# Reading a nanobody interface, edit by edit

The surface this nanobody covers combines a short helical stretch, neighbouring loops and parts of several strands, with hydrophobic side chains set among lysines and asparagines. It belongs to a cytosolic protein from Bacillota, and the sequence may be just one domain of it.

Target sequence: MRHSSVGDFTYNPKTGKVSRMKGGGHGQSNIDFLKENGIEYNIVKEYKNGVRVGNVPGHKVKVKRIGTNQSWFPKSWSEANIEKAGEYVGNLPQNKSVADGVAVYGEYNGVRVGVIRTNGKISTVFPDANLQP

Starting nanobody: QVQLQESGGGSVQAGGSLKLSCAASGRTLSRFEVGWFRQAPGQDREFVATISIFGGTFYADSVKGRFTISRDNAKNTGYLQMNSLKPEDTAVYYCAAIEVNPGGDYDNPPYWGQGTQVTVSS

Computed backbone of the complex, before any changes:
């Protein structure tokens, strides 16, 4: 579940230093990693439940660079909490048979959680940017 | 799918104003970032402005202070108010909608309108 918590990065092949964020990264551990490496991020909105929404201007994926296409779980959510949320929401009866690559949603511990499957397995767990309780 | 239709283009003298509209159908814009782009003949399409789902705005330096992007989710419509127009603003203006999907780690193509011509004469 490191993809959904810390996220994925590219690295400069000559120096070995982190270059760009390229995916995932919905936990506080992502923000901590961005800070540690001097990578800019913007929080546009924080929901009452602690979900944060924003962007990462240096992201490899262009739609993540501005606006609100990045979301982060509340600070208190560990990687284990994120994994459990994904398992719970992904296995709701209405969500089990949805095609790979399609986001499905449910609530877990007061957060509206999105889940995407790849090859039939949960691959990405993220908080919904559009709606939170 | 969402369909976008621009309106409000036309010809104006330098220093004039126009307001472009982007009416959406099929789906609500509430889940979409809305953007305006423009393309002059023989040039690449260039970014003009975007507005987030929460109303935050971003502008190209060339239009900052002169253009204002807005949205009205109740009318399912985005807008671009263009003031102090210059001949350099002459272009086809395109509305774009980009679905907000935080779990997607790929560049999803925008939904595009058909474009509306803006011509600013000196």
């Amino acid at each position: 579940m490191r993809h959904s918590s810390v996220g994925d990065f590219t690295y400069n092949p000559k120096t070995g230093k982190v270059s760009r964020m390229k995916g995932g990264g919905h936990g506080q551990s992502n923000i901590d990693f961005l800070k540690e490496n001097g990578i800019e991020y913007n929080i546009v909105k924080e929901y009452k439940n602690g979900v944060r929404v924003g962007n990462v201007p240096g992201h490899k994926v262009k739609v993540k660079r501005i606006g609100t296409n990045q979301s982060w779980f509340p600070k208190s959510w560990s990687e284990a909490n994120i994994e459990k949320a994904g398992e719970y929401v992904g296995n709701l009866p209405q969500n089990k048979s949805v095609a790979d690559g399609v986001a499905v949603y449910g609530e877990y511990n007061g957060v509206r959680v999105g889940v995407i499957r790849t090859n039939g397995k949960i691959s990405t767990v993220f908080p919904d940017a559009n709606l939170q309780p | 799918q969402v369909q976008l239709q621009e309106s409000g283009g036309g010809s104006v003298q330098a220093g004039g104003s126009l307001k472009l509209s982007c009416a959406a159908s099929g789906r609500t814009l509430s889940r979409f970032e809305v953007g305006w782009f423009r393309q002059a003949p023989g040039q690449d399409r260039e970014f003009v402005a975007t507005i987030s789902i929460f109303g935050g705005t971003f502008y190209a330096d060339s239009v900052k202070g002169r253009f204002t992007i807005s949205r009205d989710n109740a009318k399912n419509t985005g807008y671009l108010q263009m003031n102090s127009l210059k001949p350099e603003d002459t272009a086809v203006y395109y509305c774009a909608a980009i679905e907000v999907n935080p779990g997607g780690d790929y560049d999803n193509p925008p939904y595009w309108g058909q474009g509306t011509q803006v011509t600013v004469s000196s």

The structures are all computed, so every effect on binding is a prediction and not a measurement. Residues are numbered sequentially along each chain, without an antibody numbering scheme. Each trial edits the best binder so far, called the reference.

## Trial 1: V100L

Q: A colleague expects V100L, in CDR3, to bind more poorly than the reference. Do the predictions agree?

A: Yes, predicted binding is weaker. The binder's Val100 rests against the target's Asn69, whereas the leucine variant has no reliable pose. Leucine reaches farther and branches later, which may suit this spot less well. Val100 stays.

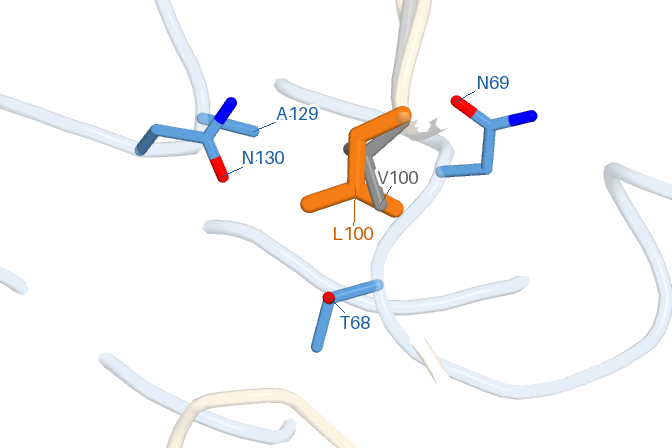
V100L near target Thr68, Asn69, Ala129 and Asn130, with the old side chain gray, the new one orange and target residues blue. Only one of the repeated predictions is pictured each time, with dashes for its possible hydrogen bonds; only those that persist from model to model count as bonds in the text.

## Trial 2: Y106F

Q: Which way does predicted affinity move with Y106F, in CDR3?

A: Sharply downward. The binder's Tyr106 only grazes target Val61 and Val63, yet without its hydroxyl the complex cannot be placed with confidence. Such light contacts do not explain the loss, though the hydroxyl might help shape the loop. Tyr106 is kept.

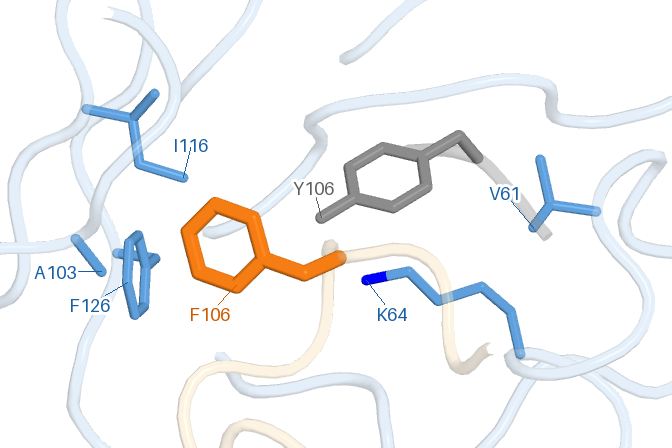
Y106F laid onto the reference pose, near target Val61, Lys64 and Phe126.

## Trial 3: S52N

Q: Does S52N, in CDR2, enhance predicted binding?

A: Yes, greatly. The binder's Ser52 hardly reaches target Thr68, while the longer asparagine packs against it. Elsewhere, binder Arg31 gains a hydrogen bond to target Tyr105, binder Ile53 meets target Ala129, and the backbone of binder Glu99 bonds to target Asn69. Better filling here may settle all three binding loops. S52N joins the reference.

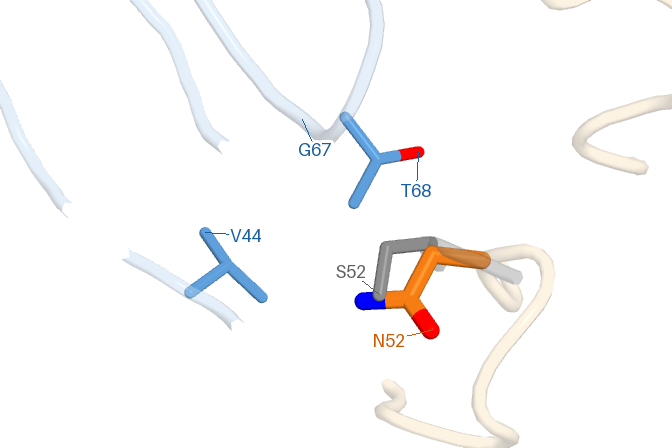
S52N near target Val44, Gly67 and Thr68.

## Trial 4: I98F

Q: Would I98F, in CDR3, be preferred over the reference for engaging the target?

A: No, the reference is predicted to bind better. The binder's Ile98 lightly touches target Val63 and Asn69, while phenylalanine keeps no consistent contact. A broad, rigid ring probably cannot lie where the branched chain does. Ile98 remains.

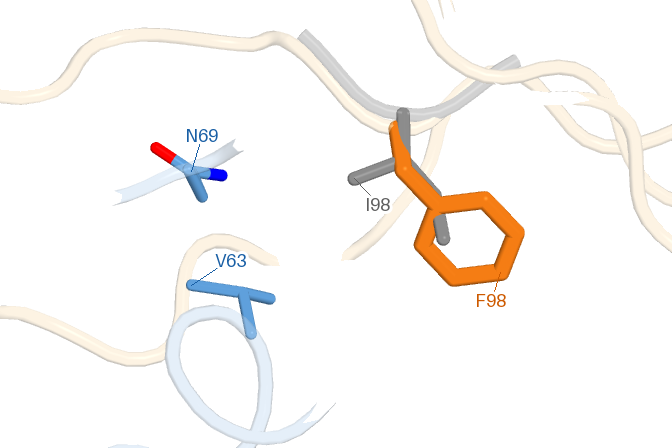
I98F near target Val63 and Asn69.

## Trial 5: P102D

Q: My colleague suspects that P102D, in CDR3, weakens binding. What would you say?

A: No, it is predicted to bind more strongly. The binder's Pro102 makes a backbone hydrogen bond to target Lys64 and lies against Ser71, Phe126 and Ala129. Aspartate merely brushes target Ala103 and Ile116, and the pose shifts.

Binder Arg31 loses its hydrogen bond to target Tyr105, its salt bridge with Asp128 and its packing on Asn130. In exchange, binder Glu33, Phe37 and Phe54 gain packing against target Thr68, Ile66 and Asn130, respectively. The benefit seems to come from the new seating more than from aspartate's own contacts. P102D is carried forward.

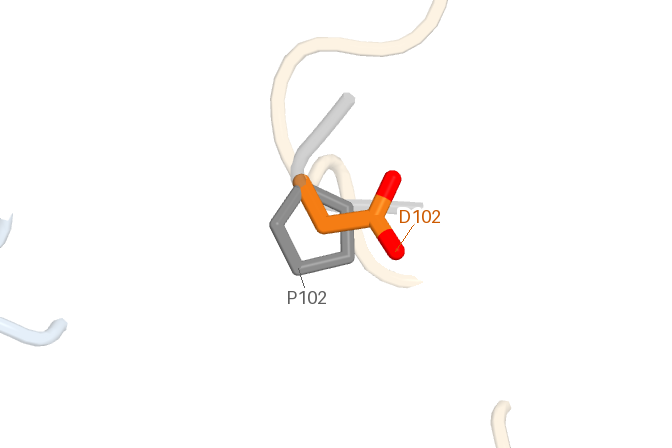
P102D with the old binder laid onto the new pose, where no target residue is close enough to be drawn.

## Trial 6: N52S

Q: In which direction does predicted affinity go with N52S, which restores the original CDR2 residue?

A: Steeply down. In the shifted pose, the binder's Asn52 sits against target Asn130, and with serine no dependable pose emerges. Serine is probably too short to supply that contact. Asn52 stays, having mattered in both poses.

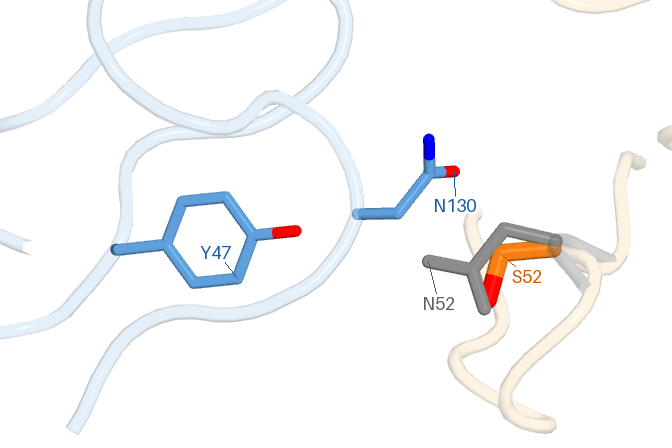
N52S laid onto the reference pose, near target Tyr47 and Asn130.

## Trial 7: V100K

Q: Does V100K, in CDR3, improve modelled binding?

A: No, it reduces it greatly. The binder's Val100 now just skims target Asn69 and Asn130. Lysine packs against Asn130 but forms no salt bridge, so its charge may go uncompensated. Together with the leucine result, this suggests that longer side chains fit poorly here. Val100 is retained.

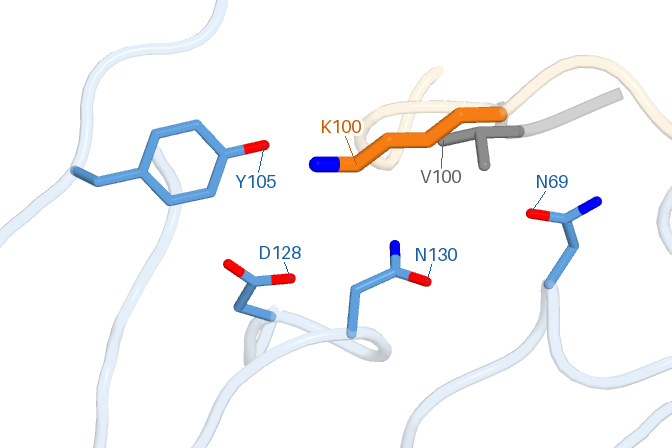
V100K near target Asn69, Tyr105, Asp128 and Asn130.

## Trial 8: D107F

Q: Would you choose D107F, in CDR3, over the reference for binding the target?

A: No, the reference is predicted to bind far better. The binder's Asp107 nestles against target Val61 and Lys62 and hydrogen-bonds to the backbone of Lys62 and Val63. Phenylalanine leaves the pose uncertain. A carboxylate can accept bonds from exposed backbone amides at the start of a helix, which a phenyl ring cannot replace. Asp107 stays.

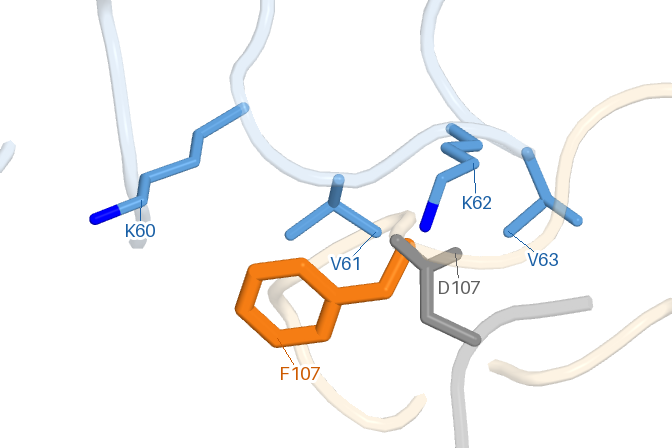
D107F laid onto the reference pose, near target Lys60, Val61, Lys62 and Val63.

## Trial 9: D102T

Q: Is my colleague right to think that D102T, in CDR3, binds more poorly than the reference?

A: Yes, the predicted loss is large. Where the binder's Asp102 makes only glancing contact, threonine packs against target Asn69, Gln70 and Ser71. It also hydrogen-bonds to Ser71 and the Pro127 backbone, and its own backbone bonds to Lys64. Binder Asp105 gains contact with target Gly23 and Gly24.

However, binder Glu33 loses packing on target Gly67 and Thr68, and binder Phe58 leaves target Val44. Threonine, like proline, seems to draw this loop into a less favorable arrangement, so richer local contact can mislead. Asp102 is kept.

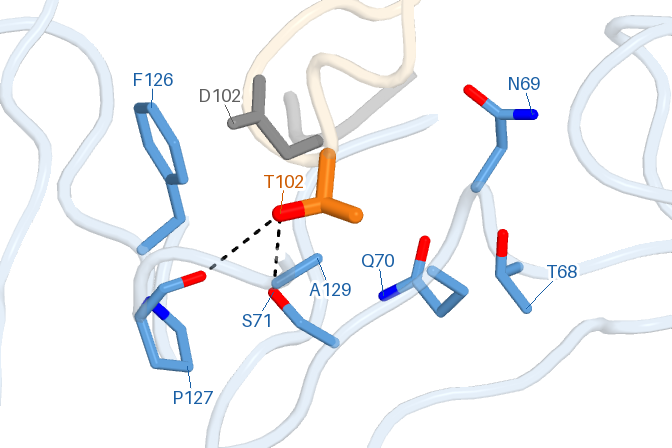
D102T with the old binder laid onto the new pose, near target Asn69, Gln70, Ser71 and Pro127.

## Trial 10: I98V

Q: Where does computed affinity go with I98V, in CDR3?

A: Far downward. The binder's Ile98 now packs against target Val63 and Ile66, and the valine variant yields no trustworthy pose. Losing a methyl group may loosen this hydrophobic fit. Since phenylalanine also fares worse, in the earlier pose, shape seems to count as well as size. Ile98 remains.

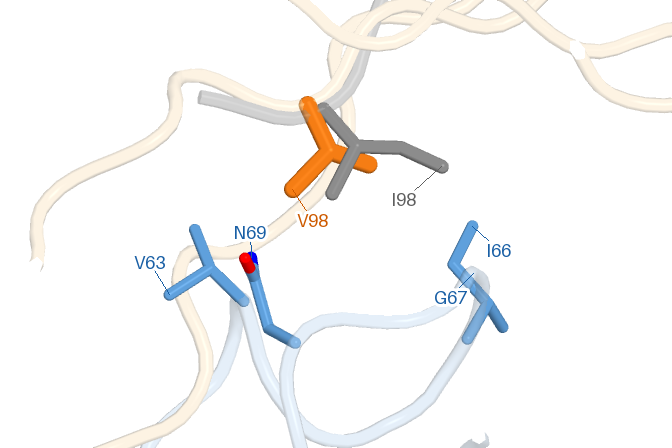
I98V laid onto the reference pose, near target Val63, Ile66, Gly67 and Asn69.

## Trial 11: F58M

Q: Is F58M, in CDR2, predicted to enhance binding?

A: No, predicted binding falls. The binder's Phe58 lies on target Val44 and Lys45, and so does methionine, so the contacts alone do not explain the difference. A flat ring may cover this strand better than a flexible chain. Phe58 stays.

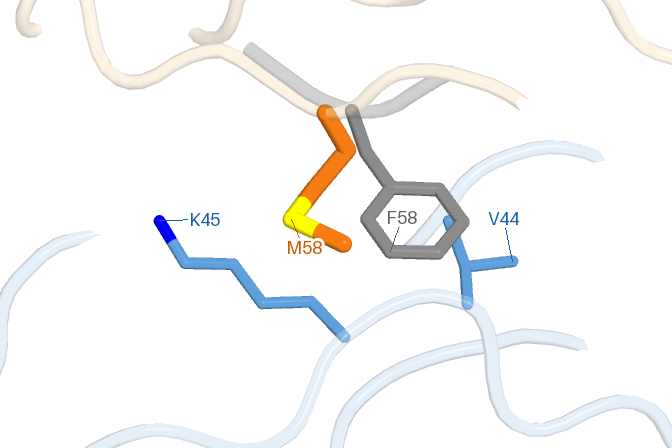
F58M near target Val44 and Lys45.

## Trial 12: N52L

Q: Would N52L, in CDR2, be favored over the reference for engaging the target?

A: No, the reference has much stronger predicted binding. The binder's Asn52 contacts target Asn130, while leucine gives no convincing pose. Leucine is similar in size but has no polar amide. Taken with serine, it suggests that this position needs both reach and polarity. Asn52 is retained.

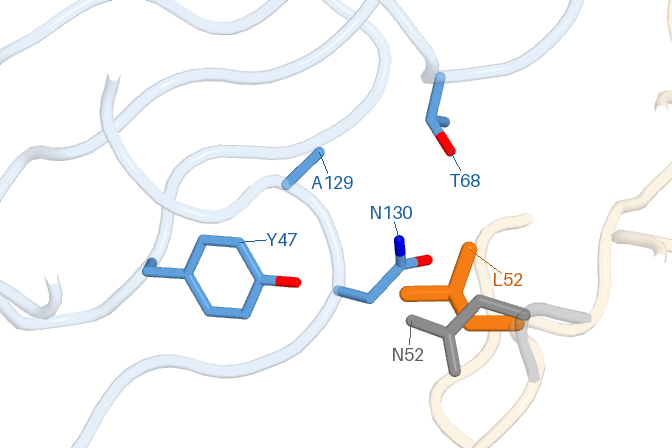
N52L laid onto the reference pose, near target Tyr47, Thr68, Ala129 and Asn130.

## Trial 13: F58Y

Q: My colleague believes F58Y, in CDR2, binds less well than the reference. What is your opinion?

A: No, predicted binding is comparable. Tyrosine preserves the packing of binder Phe58 on target Val44 and Lys45, and adds contact with Thr68 and a hydrogen bond to Tyr47. That bond may only repay the cost of taking the hydroxyl out of water. The ring appears to be what matters, and Phe58 stays.

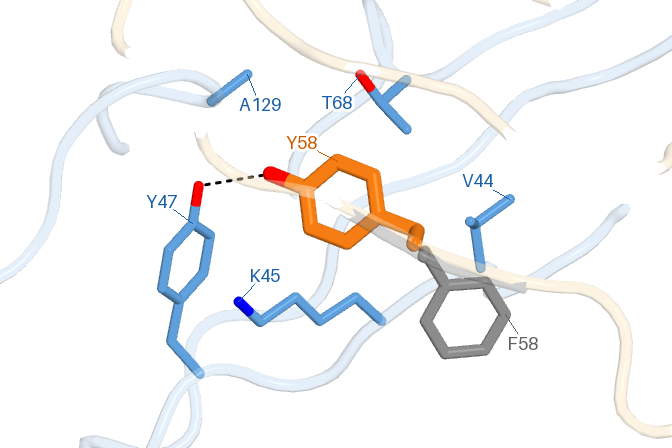
F58Y near target Val44, Lys45, Tyr47 and Thr68.

## Trial 14: P110V

Q: Which way does P110V, in CDR3, move predicted affinity?

A: Upward. The binder's Pro110 touches target Lys62 and Ile66, whereas valine packs against Val63 and Ile66. This more hydrophobic pairing plausibly outweighs two losses: binder Asn101 no longer packs on target Asn69, and binder Asp107 gives up its bond to the target's Val63 backbone. P110V enters the reference.

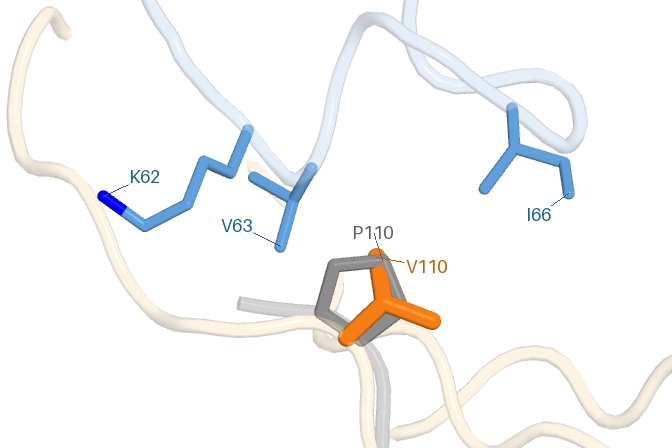
P110V near target Lys62, Val63 and Ile66.

## Trial 15: V110I

Q: Does V110I, in CDR3, strengthen binding in the models?

A: No, predicted binding is about the same. Like the binder's Val110, isoleucine covers target Val63 and Ile66, and it also reaches Lys62. Either branched side chain seems sufficient for this patch. Val110 is kept.

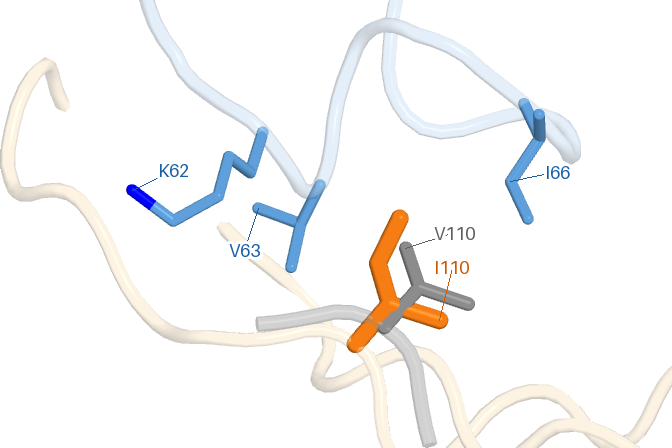
V110I near target Lys62, Val63 and Ile66.

## Trial 16: G104D

Q: Would G104D, in CDR3, be preferred to the reference for binding the target?

A: No, the reference is predicted to bind much better. The binder's Gly104 has only faint contact with target Lys64 and Ile116, and with aspartate the pose becomes unreliable. Despite the nearby lysine, there may be no room for a side chain, or the loop may need glycine's backbone freedom. Gly104 stays.

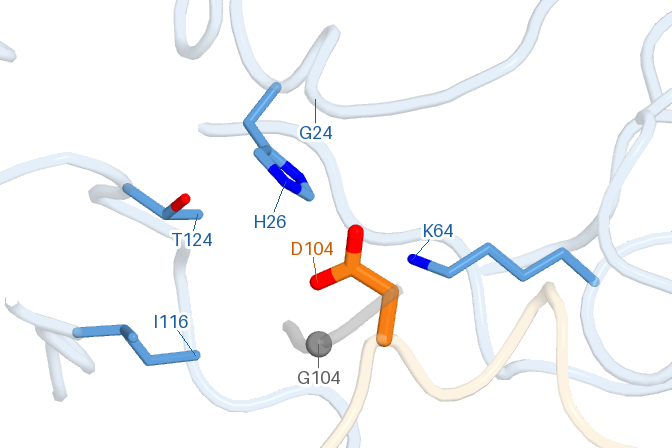
G104D laid onto the reference pose, near target His26, Lys64, Ile116 and Thr124.

## What this target wants from a binder

The best design overall carries S52N/P102D/P110V. It has a confidently modelled interface and is predicted to bind far better than the starting nanobody.

Final sequence: QVQLQESGGGSVQAGGSLKLSCAASGRTLSRFEVGWFRQAPGQDREFVATINIFGGTFYADSVKGRFTISRDNAKNTGYLQMNSLKPEDTAVYYCAAIEVNDGGDYDNPVYWGQGTQVTVSS

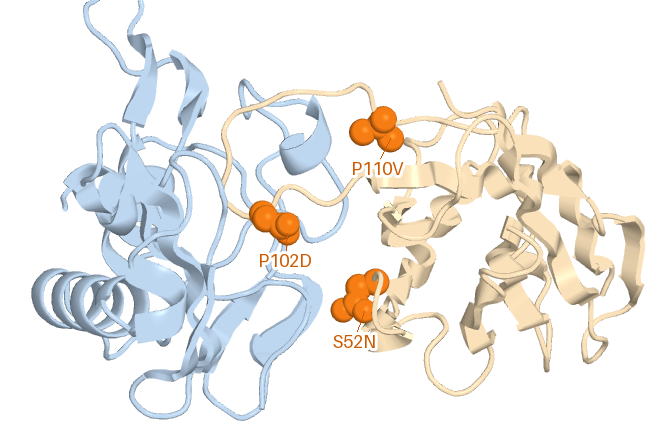
The whole final complex, with the target pale blue, the binder pale orange and side chains that differ from the start as orange spheres.

The predictions favor hydrophobic cover for target Val63 and Ile66, from isoleucine at binder position 98 and valine or isoleucine at 110. The binder's framework residues Phe37 and Trp112 also lean on Ile66. Over target Val44 and Lys45, they favor an aromatic ring at binder position 58.

Around this packing, the models favor well-placed polar groups. Binder Asn52 bonds to the backbone of target Asn130, while binder Asp107 bonds to the backbone of target Lys62 and forms a salt bridge with its side chain. Binder Glu33, left unedited, hydrogen-bonds to target Thr68, and the backbones of binder Glu99 and Asn101 hold target Asn69.

In CDR3, the predictions also favor Val100, Asp102, Gly104 and Tyr106, although these touch the target only lightly. They argue against longer side chains at binder position 100, phenylalanine or valine at 98, a hydrophobic replacement at 52 or 107, and added local contacts that come at the expense of the wider fit.